# Designing a nanobody against a DUF2511 domain-containing protein

The target was a DUF2511 domain-containing protein.

Target sequence: MKRKLFLALLLTISFGASSAEKTQDLDGAKFGKDWPLTFEKAKISCVNRAYAFVYDIKTDDRYPLNGMARDAVKSGKMEGSNLDDVWKDNPDYEGVKISISPLIDAATELCN

Starting nanobody, numbered sequentially like the target: QVQLQESGGGLVQAGGSLRLSCTYSGQTSRIYKLGWFRQAPGKERETVATINLVIDSTQYADAVKGRFTISRDNAKDTVYLEMNSLKPEDTAVYYCASALFGGPSGGPYNWGQGTQVTVSS

Predicted complex (target, then binder):
């Protein structure tokens, strides 16, 4: 009689411990001309209680918002695209961008 | 471009309660955050409680958690601070504040005139 070999399939279950990211969807249309980004359907994010990002929901591209996230992307430590490519000019003041402080505040509050 | 007016301050004994009110007017559709701050004599102004309207979230200073409640009645353009179990260290001038879209990065709060709260032991 031949012995049956049972192959044990080792399933690795990824628990939420790898997800140190808190997110919330925003609709830029709600904010009218005060919306600072070229895309309106966005998802704000707080990563590792320190890094604020925003995603374009359509493309899943990620842009750094706060100084820590911008520095981490610039140094190659974290994935992200250049915020300046999607950051609108302020129509009222030449050479000034529309404030992203509301998005930074909201994203960092996700980690509180 | 937003005007804020506080009311409801006064003298109260320790353990007592007060409700502060702040009416806001002007370009109120541009408000993204509302809050209460306080300043005791010889101290810097500190955050007491905030409502972030972008994410519908409230935040409280550790010293007031469980005792104070911030709320808003949007129909009346009014934000409240319900203060319970008051302590002498809560004695301060309380300020209503608003943050608006469209300001410079890190844009400043627009402040009310303040209302005195005095808690006697």
């Amino acid at each position: 009689m031949k012995r049956k070999l049972f192959l044990a399939l080792l399933l690795t279950i990824s628990f939420g411990a790898s997800s140190a990211e808190k997110t919330q969807d925003l609709d830029g249309a709600k904010f009218g001309k005060d919306w600072p980004l070229t895309f309106e359907k966005a998802k704000i994010s707080c990563v590792n209680r320190a890094y604020a990002f925003v995603y374009d929901i359509k493309t899943d591209d990620r842009y750094p918002l706060n100084g820590m996230a911008r520095d981490a992307v610039k140094s190659g430590k974290m994935e992200g695209s250049n915020l300046d490519d999607v950051w609108k000019d302020n129509p009222d003041y030449e050479g000034v961008k529309i404030s992203i402080s509301p998005l930074i505040d909201a994203a960092t509050e996700l980690c509180n | 471009q937003v005007q804020l007016q506080e009311s409801g301050g006064g003298l109260v004994q320790a353990g007592g309660s007060l409700r502060l009110s702040c009416t806001y007017s002007g370009q109120t559709s541009r408000i993204y955050k509302l809050g209460w701050f306080r300043q005791a004599p010889g101290k810097e102004r500190e955050t007491v409680a905030t409502i972030n309207l972008v994410i519908d979230s409230t935040q409280y200073a550790d010293a007031v958690k469980g005792r104070f409640t911030i709320s808003r009645d949007n129909a009346k353009d009014t934000v409240y601070l319900e203060m319970n179990s008051l302590k002498p260290e809560d004695t301060a001038v309380y300020y209503c504040a608003s943050a608006l879209f469209g300001g410079p990065s890190g844009g400043p709060y627009n402040w009310g005139q303040g209302t005195q709260v005095t808690v006697s032991s």

All structures and outcomes here were computed by structure prediction, not measured in an assay.

## Round 1: F101Y+G103A

In the binder's CDR3, F101 lay against target F31, D34 and P102, while G103 grazed target S99. F101Y+G103A was predicted to leave binding about the same, so the starting sequence remained the working design. Tyrosine kept the same partners, suggesting room for its hydroxyl, and alanine stayed peripheral. Elsewhere, binder Y32 lost its hydrogen bond to target D105.

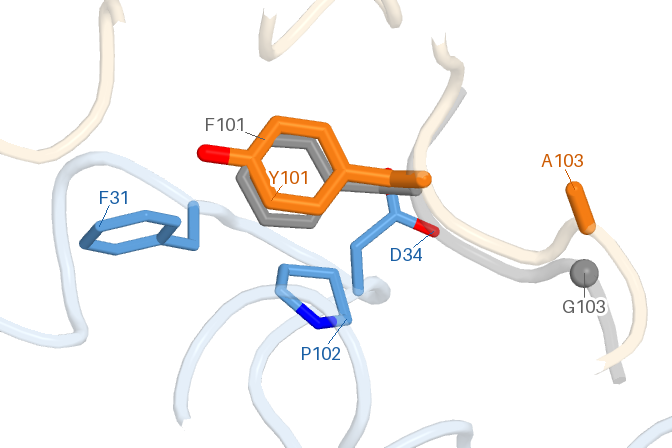
F101Y+G103A beside target F31, D34 and P102, with old side chains gray, new ones orange and target residues blue. Throughout, dashed lines are the polar contacts of just the one model drawn; the text goes by what most predictions agree on, which may be fewer bonds.

## Round 2: I55Y

Binder I55, in CDR2, nestled among target Q24, A106, E109 and L110, where a strand meets a helix. I55Y was expected to reduce affinity sharply and was dropped. The complex could no longer be placed reliably, perhaps because the ring was too large for this site.

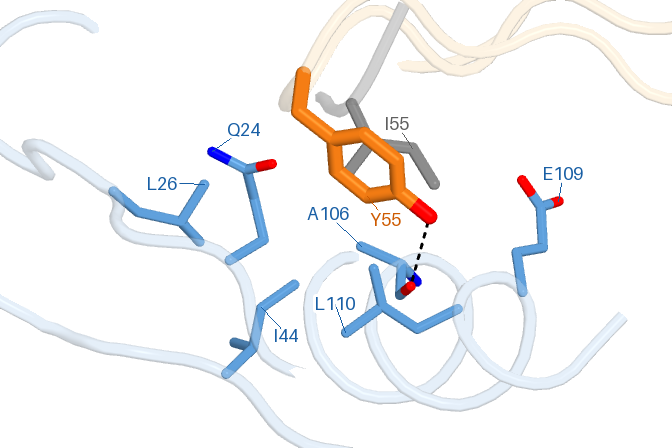
I55Y with target Q24, L26, I44, A106, E109 and L110.

## Round 3: I55F

I55F put a ring without a hydroxyl in place of the same isoleucine, next to target A106 and L110. Predicted binding again fell steeply, and the change was discarded. With no dependable model for either aromatic residue, ring shape seemed a likelier problem than tyrosine's polarity.

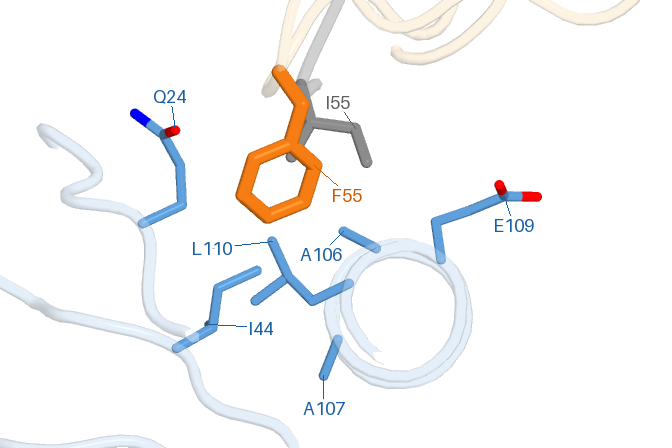
I55F with target Q24, I44, A106, E109 and L110.

## Round 4: S105M

The binder's CDR3 residue S105 formed a hydrogen bond with target S101. S105M made little difference to expected affinity and was not kept. Methionine only brushed target S101, and the bond from binder Y32 to target D105 disappeared, so neither hydrogen bond appeared essential.

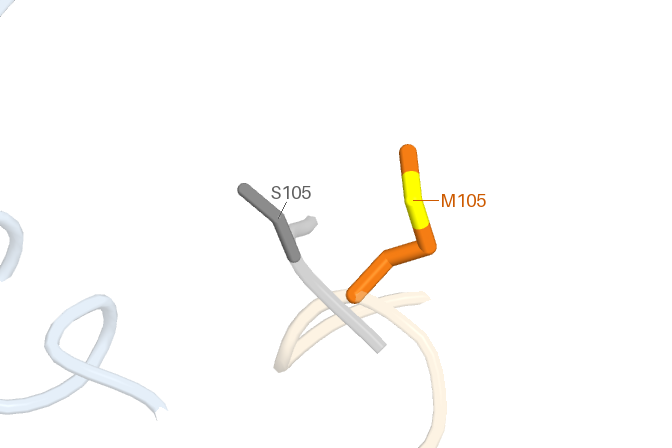
S105M, with the old binder overlaid on the new pose and no target residue near enough to draw.

## Round 5: S105V

S105V replaced that serine, the partner of target S101, with a small branched hydrocarbon. Binding was predicted to hold steady, and the working design stood. Valine lightly touched target S99 and S101, while binder Q59 left target N112. The position seemed tolerant of nonpolar residues.

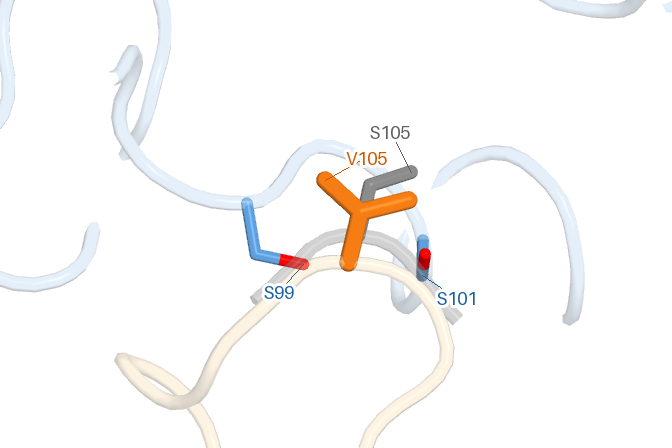
S105V with target S99 and S101.

## Round 6: F101D+G106Y

This pair altered binder F101, which covered target F31, D34 and P102, and binder G106, at the fringe of target S99 and S101. F101D+G106Y was predicted to diminish binding greatly and was set aside. No credible pose emerged. Aspartate might have been repelled by target D34, or tyrosine might have crowded the loop, but the effects could not be separated.

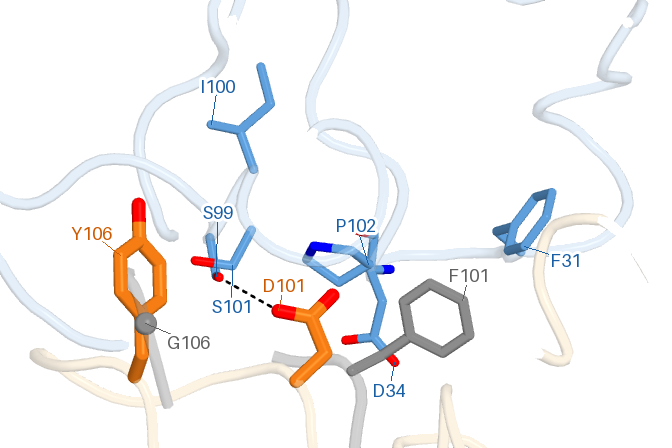
F101D+G106Y with target F31, D34, S99, S101 and P102.

## Round 7: I55T+S57F

Both changes fell in CDR2, where I55 sat against target Q24, A106, E109 and L110 and S57 just reached target E109. Expected affinity dropped far below that of the working design, and I55T+S57F went no further. The binding arrangement became uncertain. Threonine offered less nonpolar surface than isoleucine, although the bulky phenylalanine could equally have been responsible.

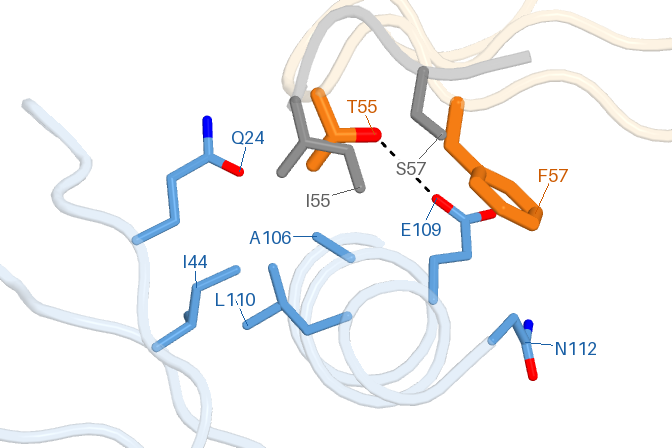
I55T+S57F with target Q24, A106, E109, L110 and N112.

## Round 8: Y32D+F101Y

Binder Y32, in CDR1, rested on target P102 and D105 and hydrogen-bonded to the latter, while binder F101 also met target P102. Y32D+F101Y brought a large predicted loss of binding and was rejected. There was no trustworthy pose to inspect. Because F101Y had been tolerated in round 1, suspicion fell on Y32D, which removed a ring and put a negative charge near target D105.

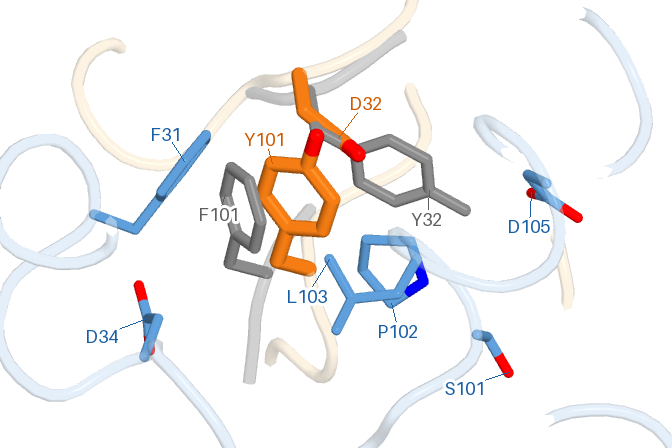
Y32D+F101Y, overlaid on the earlier pose, with target F31, D34, P102 and D105.

## Round 9: I55P+S105A

I55P+S105A replaced the isoleucine beside target A106 and L110 and the serine bonded to target S101. The pair was expected to reduce affinity severely and was abandoned. The model settled on no clear placement. Binder position 105 had already accepted other residues, making proline the likelier cause, through lost packing or a constrained CDR2 backbone.

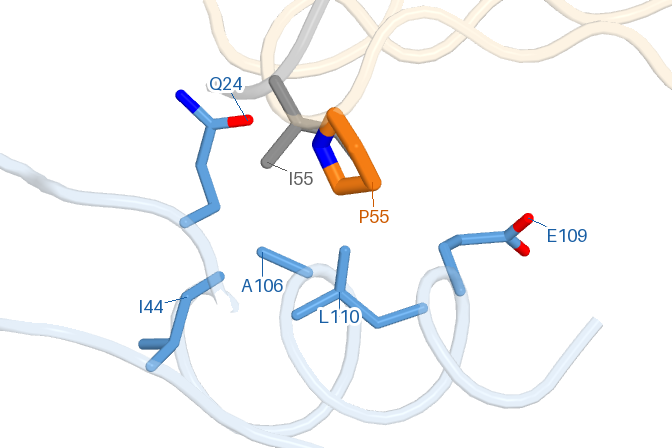
I55P with target Q24, I44, A106, E109 and L110.

## Round 10: G102D+S105V

In CDR3, G102 skimmed target D34, and S105 still held its hydrogen bond to target S101. G102D+S105V was predicted to boost binding and became the working design.

Valine now packed against target S101 and I104, whereas aspartate made only slight contact with target S99. The backbone of binder I55 gained a hydrogen bond to target Q24. Binder R30 lost its salt bridge to target D34, and binder Q59 parted from target N112. Since S105V alone had been neutral, the gain apparently needed G102D, by itself or with valine. Replacing a flexible glycine might have reshaped the loop.

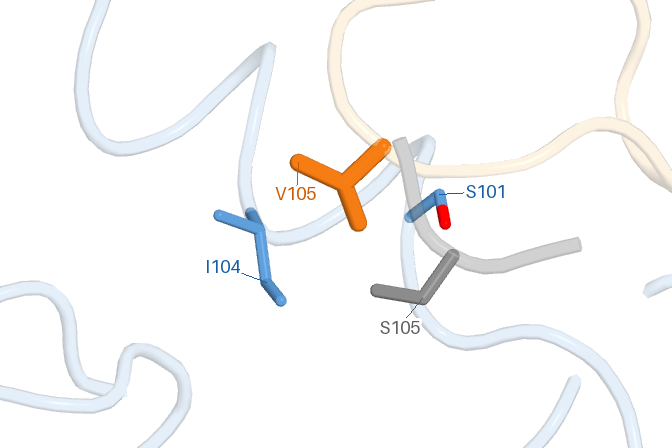
S105V with target S101 and I104, the old binder overlaid on the new pose.

## Round 11: Y32R+G103D

Binder Y32 lay on target P102 and D105, and the backbone of binder G103 now hydrogen-bonded to target S101. Y32R+G103D was predicted to diminish binding drastically, leaving the working design in place. No reliable complex resulted, even though arginine could in principle pair with target D105. Either losing the ring or disturbing CDR3 might have been to blame.

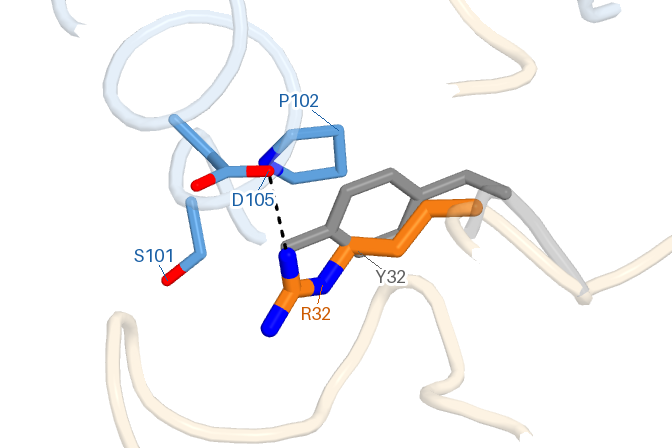
Y32R with target S101, P102 and D105.

## Round 12: F101V+P104A

Binder F101 contacted target F31, D34 and P102 and made a backbone hydrogen bond to target S99, while binder P104 scarcely reached target S101. With F101V+P104A, expected affinity was essentially unchanged, and the pair was not adopted.

Valine kept the backbone bond and the contact with target P102, but alanine had no consistent partner. Binder R30 regained its salt bridge to target D34, and binder N52 bonded to target D105 as binder Y32 lost its own bond there. These shifts might have offset the missing ring.

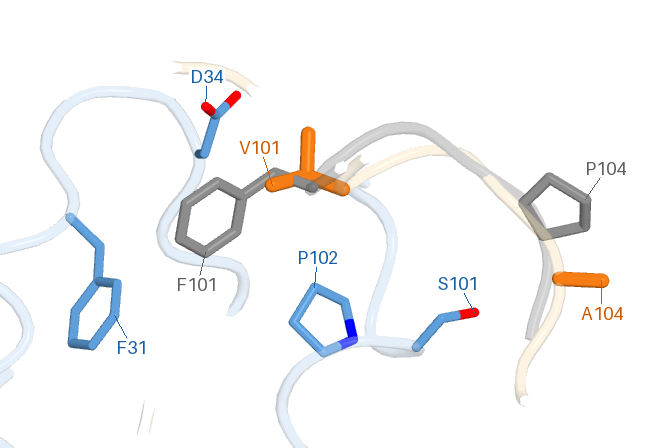
F101V+P104A with target F31, D34, S101 and P102.

## Round 13: I55M+P104T

At this stage binder I55 touched target Q24, A106 and E109, with a backbone bond to Q24, and binder P104 bordered target S101. I55M+P104T was expected to reduce affinity and was not retained.

Methionine reached target I44 and L110 but lost the E109 contact and the backbone bond, while threonine stayed marginal. Binder K33 lost its salt bridge to target E109. A restored bridge from binder R30 to target D34 and a hydrogen bond from binder S57 to target E109 apparently did not compensate. Methionine plausibly fitted less well, though its effect was not isolated.

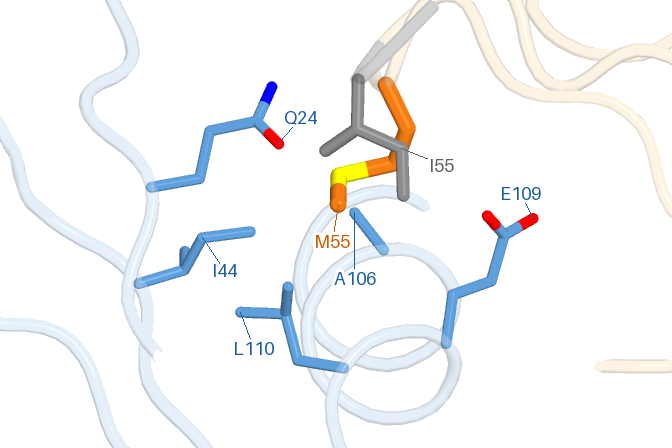
I55M with target Q24, I44, A106, E109 and L110.

## Round 14: V54I

Binder V54, in CDR2, faced a hydrophobic patch formed by target L26, F31 and A106. V54I was expected to enhance affinity and was carried into the working design. Isoleucine kept these contacts and added target P102, so its extra carbon probably filled spare room. The gain came although binder I55 lost its backbone bond to target Q24 and binder V105 stopped packing against target S101.

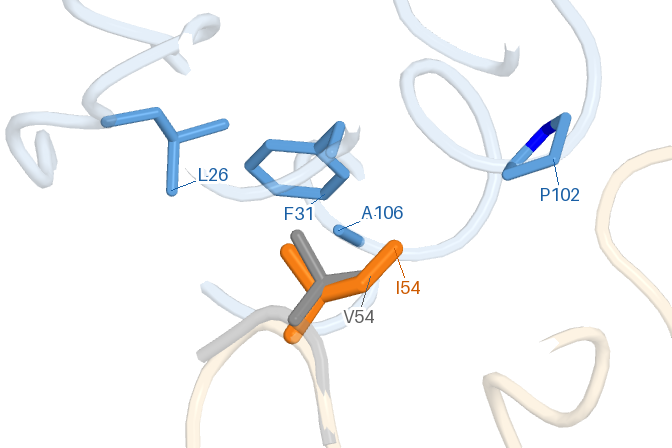
V54I with target L26, F31, P102 and A106.

## Round 15: N52D

The CDR2 residue N52 leaned on target E109 and hydrogen-bonded to it. Predicted binding collapsed with N52D, so asparagine stayed. The pose was unresolved, but chemistry suggested a reason: a hydrogen bond donor had become a negative charge beside the acidic target residues E109 and D105.

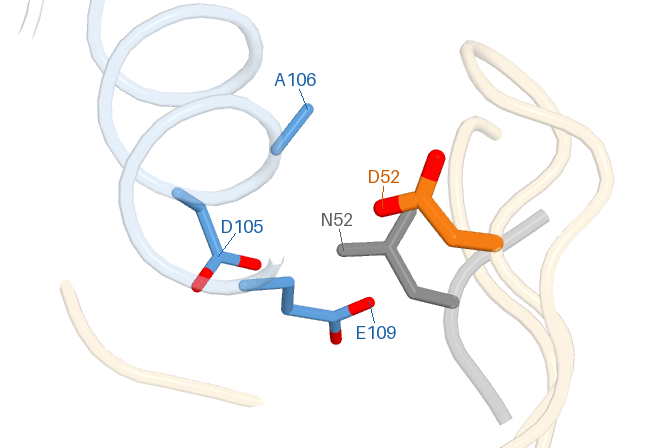
N52D with target D105, A106 and E109.

## Round 16: Y32L+F101I

Y32L+F101I replaced both binder rings flanking target P102, with Y32 also contacting target D105 and F101 contacting target F31 and D34. The pair was predicted to diminish binding heavily and was discarded.

The nanobody adopted a different pose. Leucine met target Y55, while isoleucine touched target E21 and V47 and made a backbone bond to target R62. Valine had been tolerated at binder position 101, so losing Y32, or both rings together, was the likelier cause.

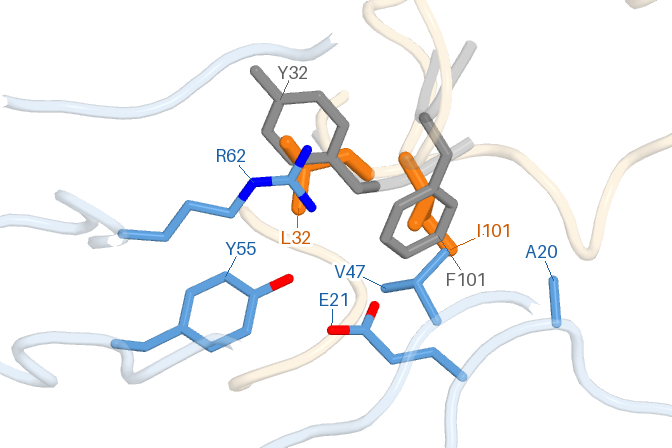
Y32L+F101I with target E21, V47, Y55 and R62, the old binder overlaid on the new pose.

## Round 17: I55L

I55L exchanged the isoleucine among target Q24, A106, E109 and L110 for its isomer. Expected affinity declined, and the change was not kept. Leucine retained the last three contacts and traded packing on target Q24 for a backbone hydrogen bond. With size unchanged, the branching pattern probably mattered.

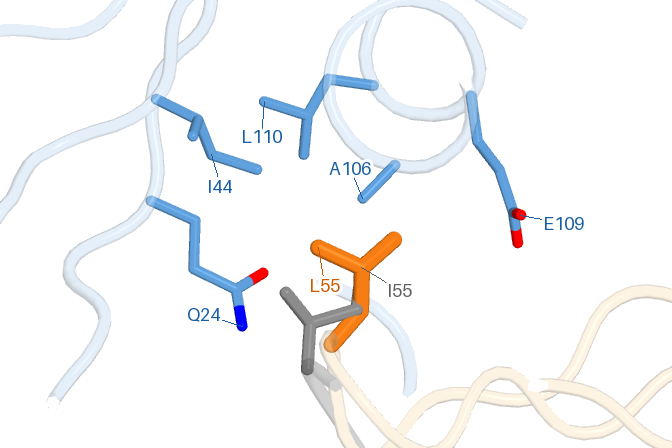
I55L with target Q24, A106, E109 and L110, the old binder overlaid on the new pose.

## The final design

The best design carried V54I+G102D+S105V. It was predicted to bind far better than the starting nanobody, with a confidently modelled interface.

Final sequence: QVQLQESGGGLVQAGGSLRLSCTYSGQTSRIYKLGWFRQAPGKERETVATINLIIDSTQYADAVKGRFTISRDNAKDTVYLEMNSLKPEDTAVYYCASALFDGPVGGPYNWGQGTQVTVSS

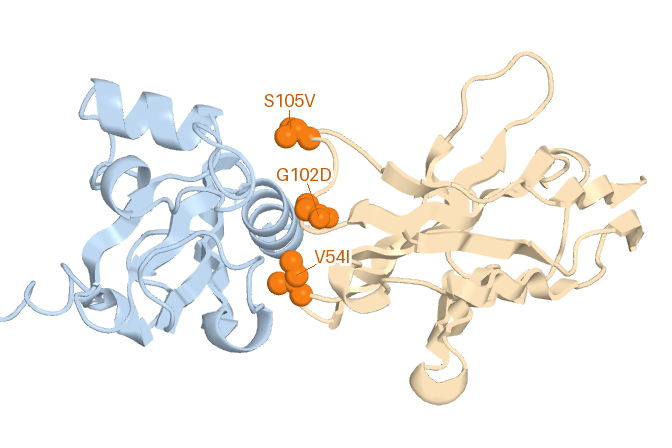
The final complex, with the target pale blue, the binder pale orange and changed side chains as orange spheres.

## What this target wants from a binder

The predictions favored closely fitted aliphatic side chains in CDR2. Isoleucine at binder position 54 covered target L26, F31, P102 and A106. At position 55, every variant lacking isoleucine fared worse, and aromatic rings were especially costly.

The acidic face of the target helix favored hydrogen bond donors and positive charge. In the final model, binder N52 bonded to target E109, binder K33 bridged target D105 and E109, and binder Y32 lay on target P102 and D105. The predictions argued against aspartate at binder position 52 and for keeping Y32, although Y32 was only ever replaced alongside another change.

CDR3 allowed more freedom. Binder F101 covered target F31, D34 and P102, but variants with tyrosine or valine there could match it, while the one with aspartate fared badly. The predictions favored D102 with V105 in this loop, for reasons the final contacts did not explain.